# Side-chain changes in a minibinder against a Brevibacillus AbiEii toxin

Target sequence: MEDILDQVARLGKQLHQKDITFALGGSTLLYSLGLETTFRDIDITTDASLDKLSEALTEYPVTVEISGDGIYNTQYRLSVELHGKEIDFMGNFSVKTKTGVCHLPCLPAYEWRGIPVCASEVWAVAYHLIDRIQKADRIYGYLEKNGTNLEVCKRLLQEPLPEEVKIRLLSLIQLYS

Starting minibinder sequence: SRFENYRKLRAMAALLYSAHEDLFDKMTADQQIRMVGLLKEFLQSDDREAVAQRMYAFGSAINPEFSLEKLREVLARV

Predicted structure:
């Protein structure tokens, strides 16, 4: 059986042919950085419209899922089934916070296994906002050791981030500057 | 050590923004970065009062309610 990541890479090439920007997040991002040893879910973010993504996925079994529940303000969610494995797409990934709705943009930063991976700063903030502090700290620790992308950090600081998240980003920027 | 200075900077930045609750509301990302950079300079400077005055000038130009007294209370905890 073909590896699921090879299938995701092939799907990704089709999405790119349709001018859809997307990136891996979640546990596959952590795995790609060596911060976790396994992954179960494949999470993908995009800022493409639902209509555009749906048109690109007409050849696949697609289920529209509930979005924006609980602390999330994500515009839409789709699941795509590839050989018994579910691939989750989150459109306009967003989180409700005490300081406002924070958009977590799809910002491809590197390629892993032929698949674009989101800037890890975005997912450090995402995990921090949803109170997944251990995962957030794994990514922040990686950035403290390896450096951070200033333009990504500045993009995130445009969001109405809670003070503790802002301070973490601001301090990280200063560590190597 | 570098990590000790980093932890101190984080703690001081948190105190600074907590003491000036609307600071984040009035600053752009670049301005926030500059303010924390000035705080880093303060921690490393041989003339801390000169840096404190630059922090006050910068902050008060953005937010007229930015208080020199509150700034000095935060900076005195170094």
């Amino acid at each position: 059986m073909e590896d699921i990541l090879d299938q995701v890479a092939r799907l990704g090439k089709q999405l790119h042919q349709k001018d859809i920007t997307f990136a891996l997040g979640g546990s596959t991002l952590l795995y790609s950085l060596g911060l976790e040893t396994t992954f179960r879910d494949i999470d993908i973010t995009t800022d493409a419209s639902l209509d555009k993504l749906s048109e690109a996925l007409t050849e696949y079994p697609v289920t529209v899922e509930i979005s924006g529940d609980g602390i999330y303000n994500t515009q839409y969610r789709l699941s795509v089934e590839l050989h018994g494995k579910e691939i989750d797409f989150m459109g306009n990934f967003s989180v409700k916070t005490k300081t406002g709705v924070c958009h977590l943009p799809c910002l491809p930063a590197y390629e892993w296994r032929g698949i674009p991976v989101c800037a890890s700063e975005v997912w450090a903030v995402a995990y921090h906002l949803i109170d997944r502090i251990q995962k957030a700290d794994r990514i922040y620790g990686y950035l403290e050791k390896n450096g951070t992308n200033l333009e990504v950090c500045k993009r995130l600081l445009q969001e109405p981030l809670p003070e503790e998240v802002k301070i973490r980003l601001l301090s990280l920027i200063q560590l190597y500057s | 050590s570098r990590f000790e200075n980093y932890r101190k900077l984080r703690a001081m930045a948190a105190l600074l923004y907590s003491a000036h609750e609307d600071l984040f509301d009035k600053m752009t990302a670049d301005q926030q970065i500059r303010m924390v950079g000035l705080l880093k300079e303060f921690l490393q400077s041989d003339d801390r009062e000169a840096v404190a005055q630059r922090m006050y000038a910068f902050g008060s130009a953005i937010n007229p309610e930015f208080s020199l007294e509150k700034l000095r209370e935060v900076l005195a905890r170094v």

The target is the nucleotidyl transferase AbiEii toxin of a Brevibacillus type IV toxin-antitoxin system. The site is its mostly helical C-terminal region, from E144 to S177, which the 78-residue binder meets with helices 1 and 3. Nothing here has been assayed: all structures and effects on binding are computed predictions.

Each candidate is made from the best design so far, the incumbent, and compared with it. Changes always refer to binder residues.

## 1. Y6W+L9S+S18R+A29E

The predicted outcome of Y6W+L9S+S18R+A29E is a large loss of binding. In the incumbent, Y6 hydrogen-bonds to target E144, L9 rests on target Q174, S18 grazes target E163 and A29 meets target L157. The candidate cannot be placed reliably, and no single change can be blamed.

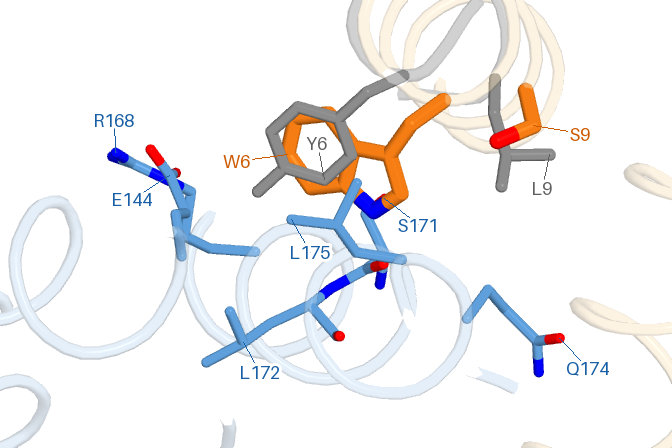
Y6W+L9S overlaid on the incumbent's pose near target E144, S171, Q174 and L175, with old side chains gray, new ones orange and target residues blue. Here and below, any dashes link polar atoms that lie close in one sampled model; the description keeps to bonds found in a majority of the models.

## 2. R10Y

R10Y appears unfavorable to predicted binding. On helix 1, R10 lies against target S171 and the like-charged R168. Tyrosine removes that charge pairing and adds target I167, but binder A13 loses its own contact with I167, which may offset any benefit.

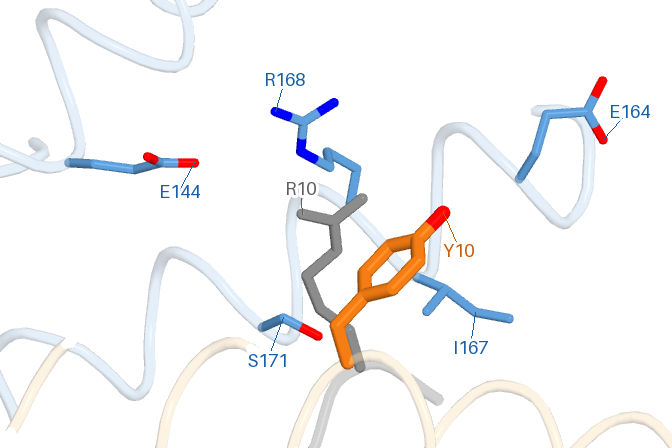
R10Y beside target I167, R168 and S171.

## 3. R2W+K40R

With R2W+K40R, modelled affinity decreases. Tryptophan at the start of helix 1 keeps target L175 but loses Y176. On helix 3, arginine hydrogen-bonds to the backbone of target Q174 and S177, as lysine does. The visible difference is at position 2, but neither change is tested alone.

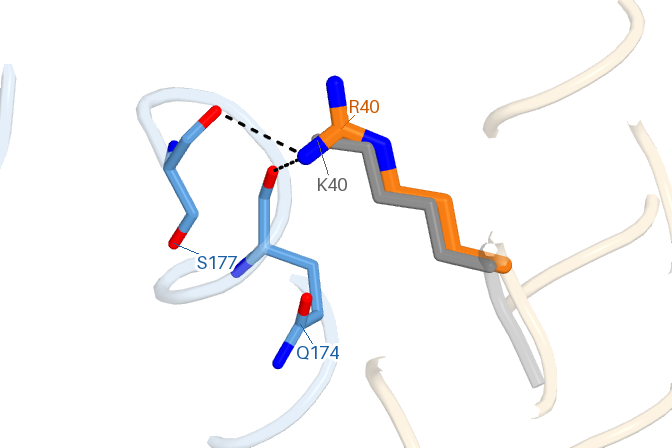
K40R beside target Q174 and S177.

## 4. I33Y

The I33Y substitution sharply reduces predicted affinity. On helix 3, I33 nestles against target K154, L157 and I173. Tyrosine keeps I173 and the backbone hydrogen bond to target Q174, but leaves K154 and L157 for target L150 and Q174. The ring is probably too bulky for this spot.

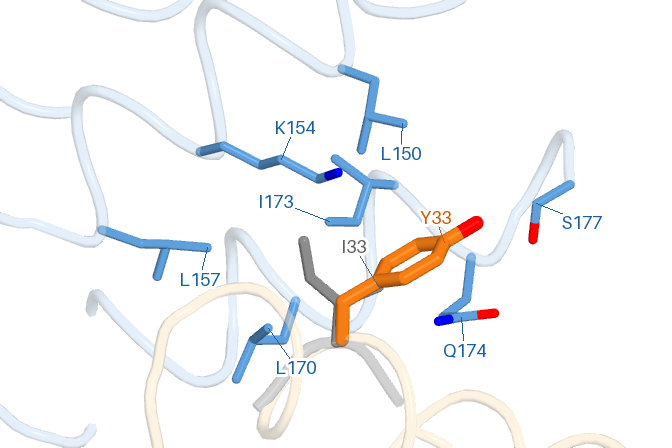
I33Y among target L150, K154, L157, I173 and Q174.

## 5. A13M

A13M modifies helix 1, and computed affinity falls. Methionine, like alanine, contacts target I167, while binder R10 gains I167 and binder R2 loses target Y176. The longer side chain finds no new partner and may nudge the helix out of place.

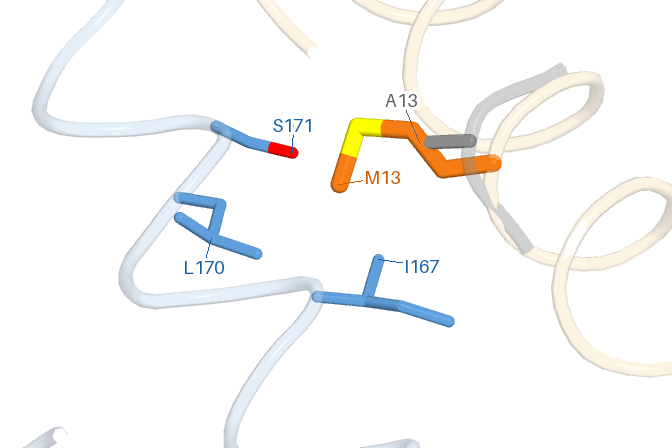
A13M beside target I167, L170 and S171.

## 6. D30Q

In predicted binding, D30Q improves on the incumbent and is carried forward. On helix 3, D30 forms a salt bridge with target K154, which the neutral glutamine only brushes. Binder R2 also loses target Y176, and binder E21 approaches the like-charged target E163. These contacts do not explain the gain.

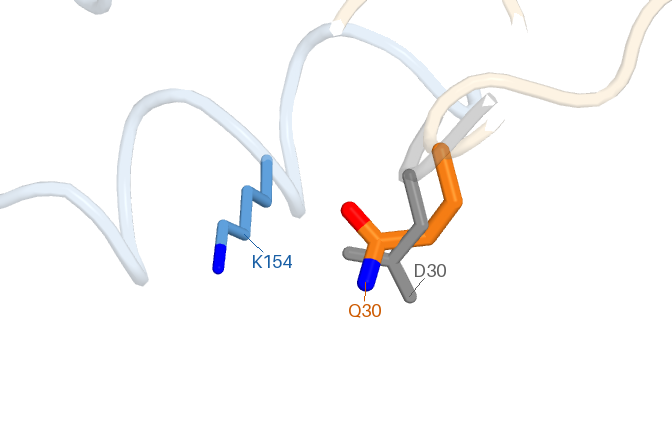
D30Q beside target K154.

## 7. A14V+Y17H+E21D+Q30E

For A14V+Y17H+E21D+Q30E, the computed result is a large loss of binding. The incumbent's Y17 lies across target E163, K166 and I167 and hydrogen-bonds to K166, while the other changed positions are more peripheral. Losing that tyrosine is a plausible cause, but the change is not isolated and the candidate's pose is uncertain.

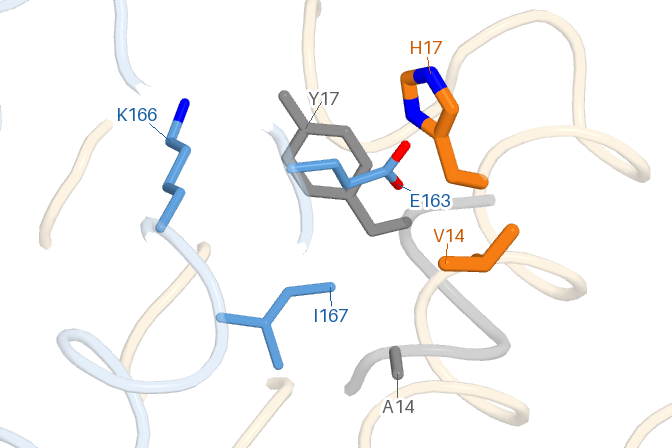
A14V+Y17H beside target E163, K166 and I167.

## 8. A14W+G37L

Placed in the incumbent, A14W+G37L seems highly unfavorable to modelled binding. A14 sits at the fringe of target E163 and I167, and G37 just reaches target Q174. Large side chains might crowd either spot, though there is no dependable pose to confirm it.

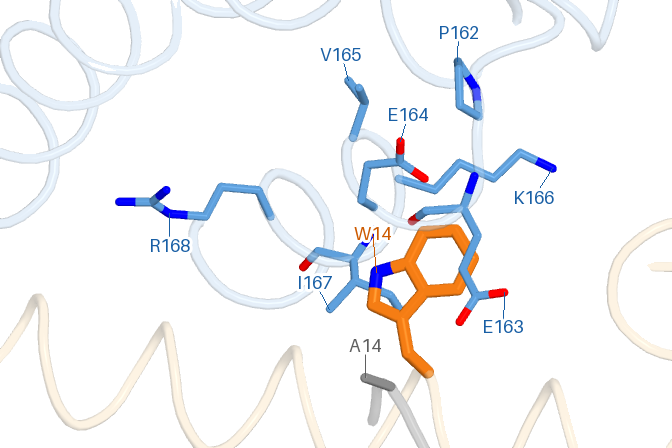
A14W overlaid on the incumbent's pose, along target P162 to R168.

## 9. R2M+R10H+Q30W+G37S

With R2M+R10H+Q30W+G37S, expected affinity drops far below the incumbent's. The changes remove R2, which hydrogen-bonds to the backbone of target L175, and R10, which in this incumbent forms a salt bridge with target E144. Q30 and G37 make only marginal contact. Losing the arginines may matter, but the new contacts cannot be reliably assigned.

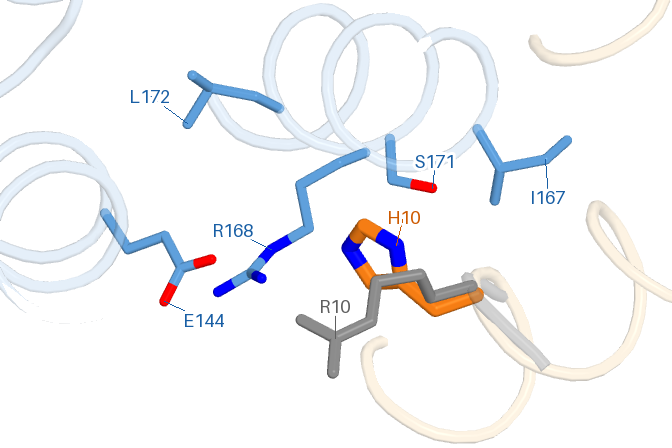
R10H overlaid on the incumbent's pose near target E144, R168 and S171.

## 10. S18V

The S18V substitution greatly reduces predicted affinity. At this helix 1 position, serine and valine both merely skim target E163, so the contacts leave the loss unexplained.

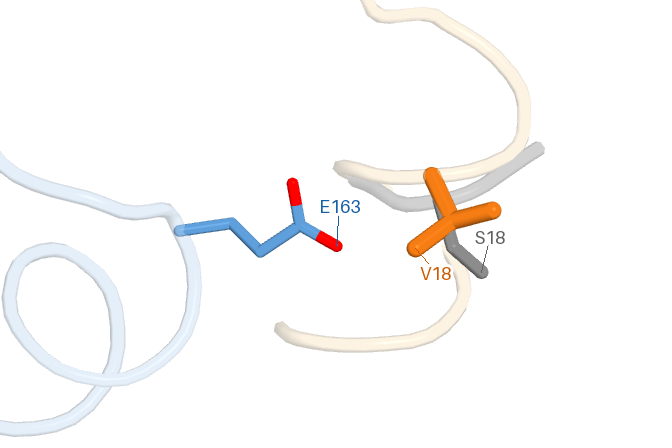
S18V beside target E163.

## 11. A13G

A13G removes a methyl group, and modelled affinity falls steeply. Contact with target I167 nearly vanishes, and binder R10 loses its salt bridge with target E144. Glycine also tends to loosen helices. Taken with A13M, this suggests that position 13 needs a side chain, but a small one.

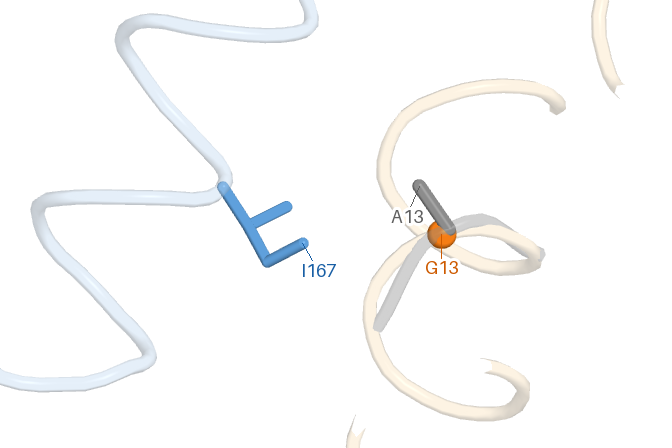
A13G beside target I167.

## 12. F3L+A29V

In computed binding, F3L+A29V is a step forward and becomes the incumbent, retaining Q30. On helix 3, valine keeps alanine's contact with target L157 and extends to Q158, although binder I33 loses L157. Position 3 gives up a faint contact with target E144. Fuller packing at position 29 is a plausible reason, but the changes are not separated.

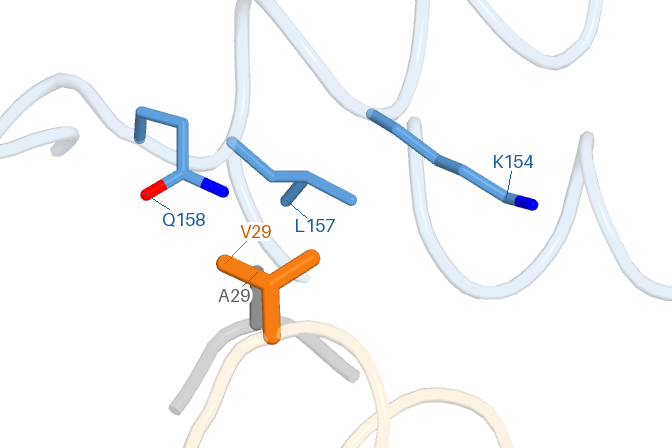
A29V beside target K154, L157 and Q158.

## 13. I33V

The predicted outcome of I33V is essentially no change in binding, so I33 stays. Valine retains target I173 and the backbone hydrogen bond to target Q174. It loses target K154, but binder V29 picks that residue up, which may compensate.

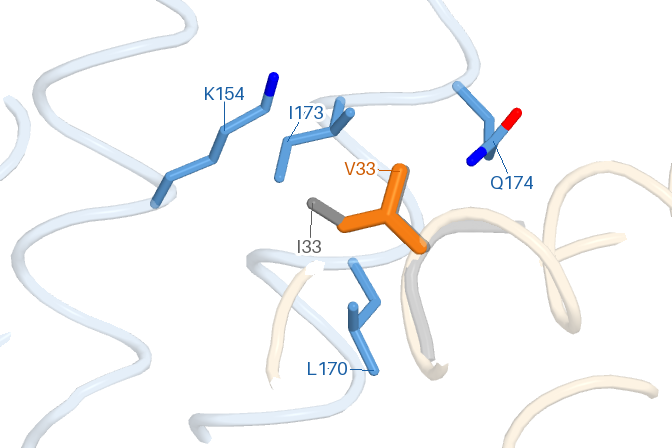
I33V among target K154, L170, I173 and Q174.

## 14. R2Y+Y6K+R10E+V29F

R2Y+Y6K+R10E+V29F looks strongly unfavorable to predicted binding. It replaces Y6 and R10, the incumbent's polar partners for target E144, and puts a negative charge near that glutamate. It also alters the residues facing target L175, L157 and Q158. Repulsion or crowding could contribute, but no trustworthy pose emerges.

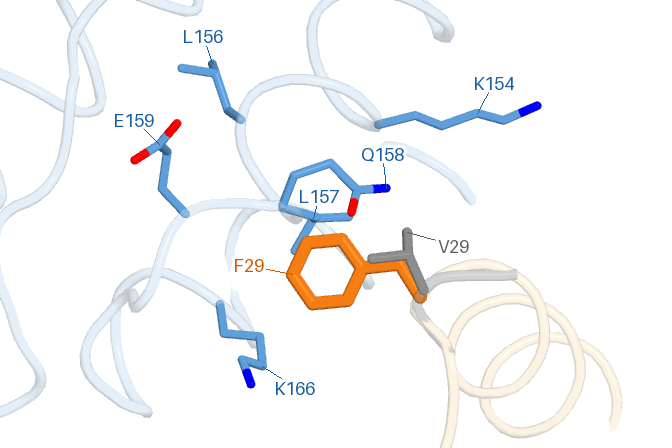
V29F overlaid on the incumbent's pose near target K154, L157 and Q158.

## 15. Y6H+A14L+Y17Q+K40Y

With Y6H+A14L+Y17Q+K40Y, modelled affinity is far lower. H6 hydrogen-bonds to target S171 instead of E144, and Q17 keeps target E163 but loses K166 and I167. Y40 leans on target Q174 without lysine's hydrogen bond, and binder I33 and V36 also lose interactions with Q174. L14 gains packing against target E164 and I167, apparently too little to make up for the losses.

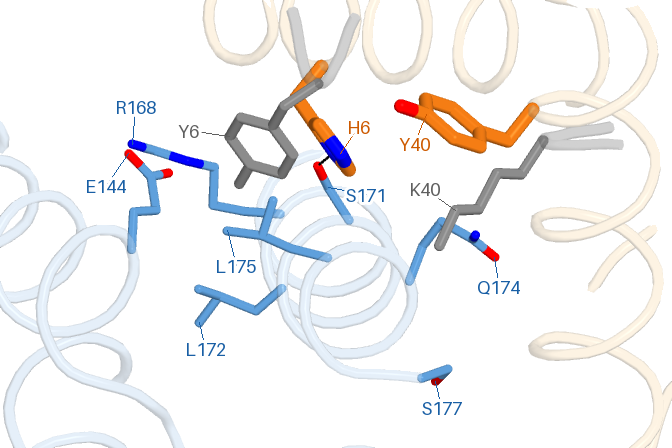
Y6H+K40Y near target E144, S171, Q174 and L175.

## 16. Q30D+I33V

Q30D+I33V is about neutral for predicted affinity, and the incumbent stays. Aspartate restores the salt bridge with target K154, while packing against K154 again passes from binder position 33 to V29. Since I33V alone is also about neutral, the bridge brings no evident benefit.

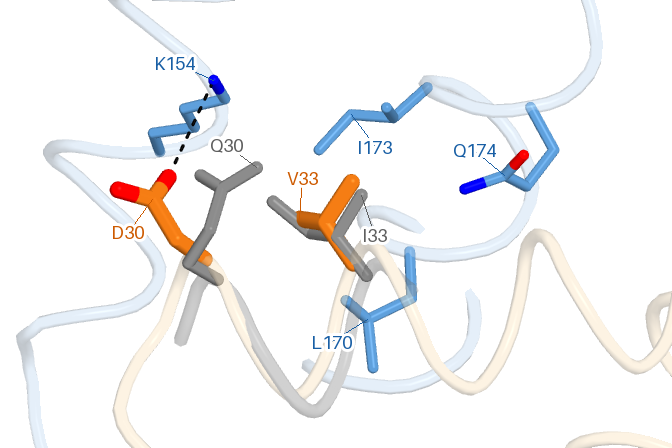
Q30D+I33V near target K154, I173 and Q174.

## 17. L3M+Q30D+I33V+V78A

L3M+Q30D+I33V+V78A modifies the binder, and computed affinity rises, so all four changes are carried forward. D30 and V33 behave as in candidate 16, which points to L3M, V78A or both as the difference. M3 only grazes target E144, and the C-terminal A78 has no lasting target contact. Binder R2 gains a hydrogen bond to the backbone of target L175, but also does so in the neutral candidate 13. The effect may therefore be indirect.

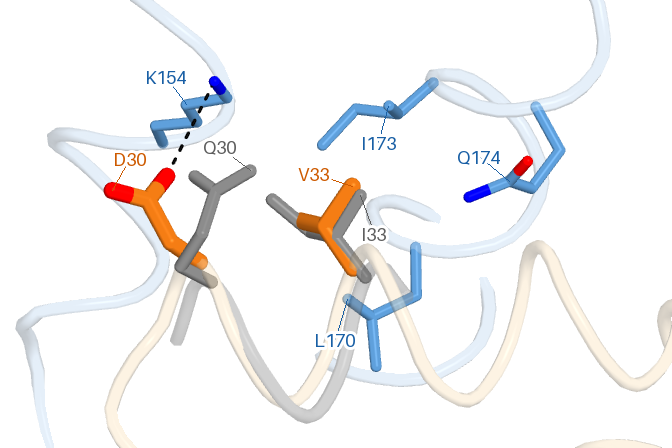
Q30D+I33V among target K154, L170, I173 and Q174.

## 18. R2K+A14L

In predicted binding, R2K+A14L is neither a clear gain nor a clear loss, and it is not kept. Lysine stays against target L175 but lacks arginine's hydrogen bond, while leucine makes fuller contact than alanine with target E163 and I167. The effects may cancel, or both may be small.

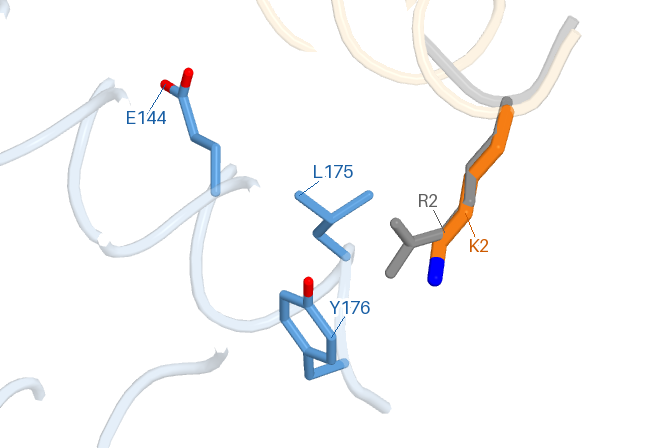
R2K near target E144, L175 and Y176.

## The final design and what the target wants

The best design is candidate 17, which differs from the start by F3M+A29V+I33V+V78A and is predicted to bind far better.

Final sequence: SRMENYRKLRAMAALLYSAHEDLFDKMTVDQQVRMVGLLKEFLQSDDREAVAQRMYAFGSAINPEFSLEKLREVLARA

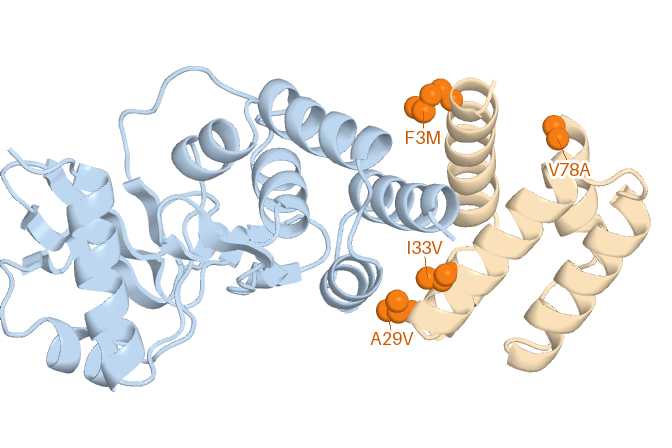
The final complex, with the target pale blue, the binder pale orange and side chains that differ from the start as orange spheres.

On binder helix 1, the predictions favor keeping tyrosine at position 6, for packing and a hydrogen bond to target E144, and at position 17, across target E163, K166 and I167. Binder R2 and L9 cover target L175 and Q174, respectively. Support for these four comes only from contacts and combined changes. Single changes favor arginine over tyrosine at 10, despite the nearby target R168, alanine at 13 against target I167, and serine over valine at 18.

On helix 3, they favor modest aliphatic side chains: valine at 29 against target L157 and Q158, and valine or isoleucine at 33 against target I173. Binder Q32 and V36 cover target L170, while V36, K40 and the backbone at 33 hold target Q174. Position 30 accepts glutamine or aspartate, so its salt bridge appears optional.

The predictions argue against tyrosine at 33, glycine or methionine at 13, large side chains at 14 and 37 together, and combinations that strip away the polar contacts to target E144 and Q174.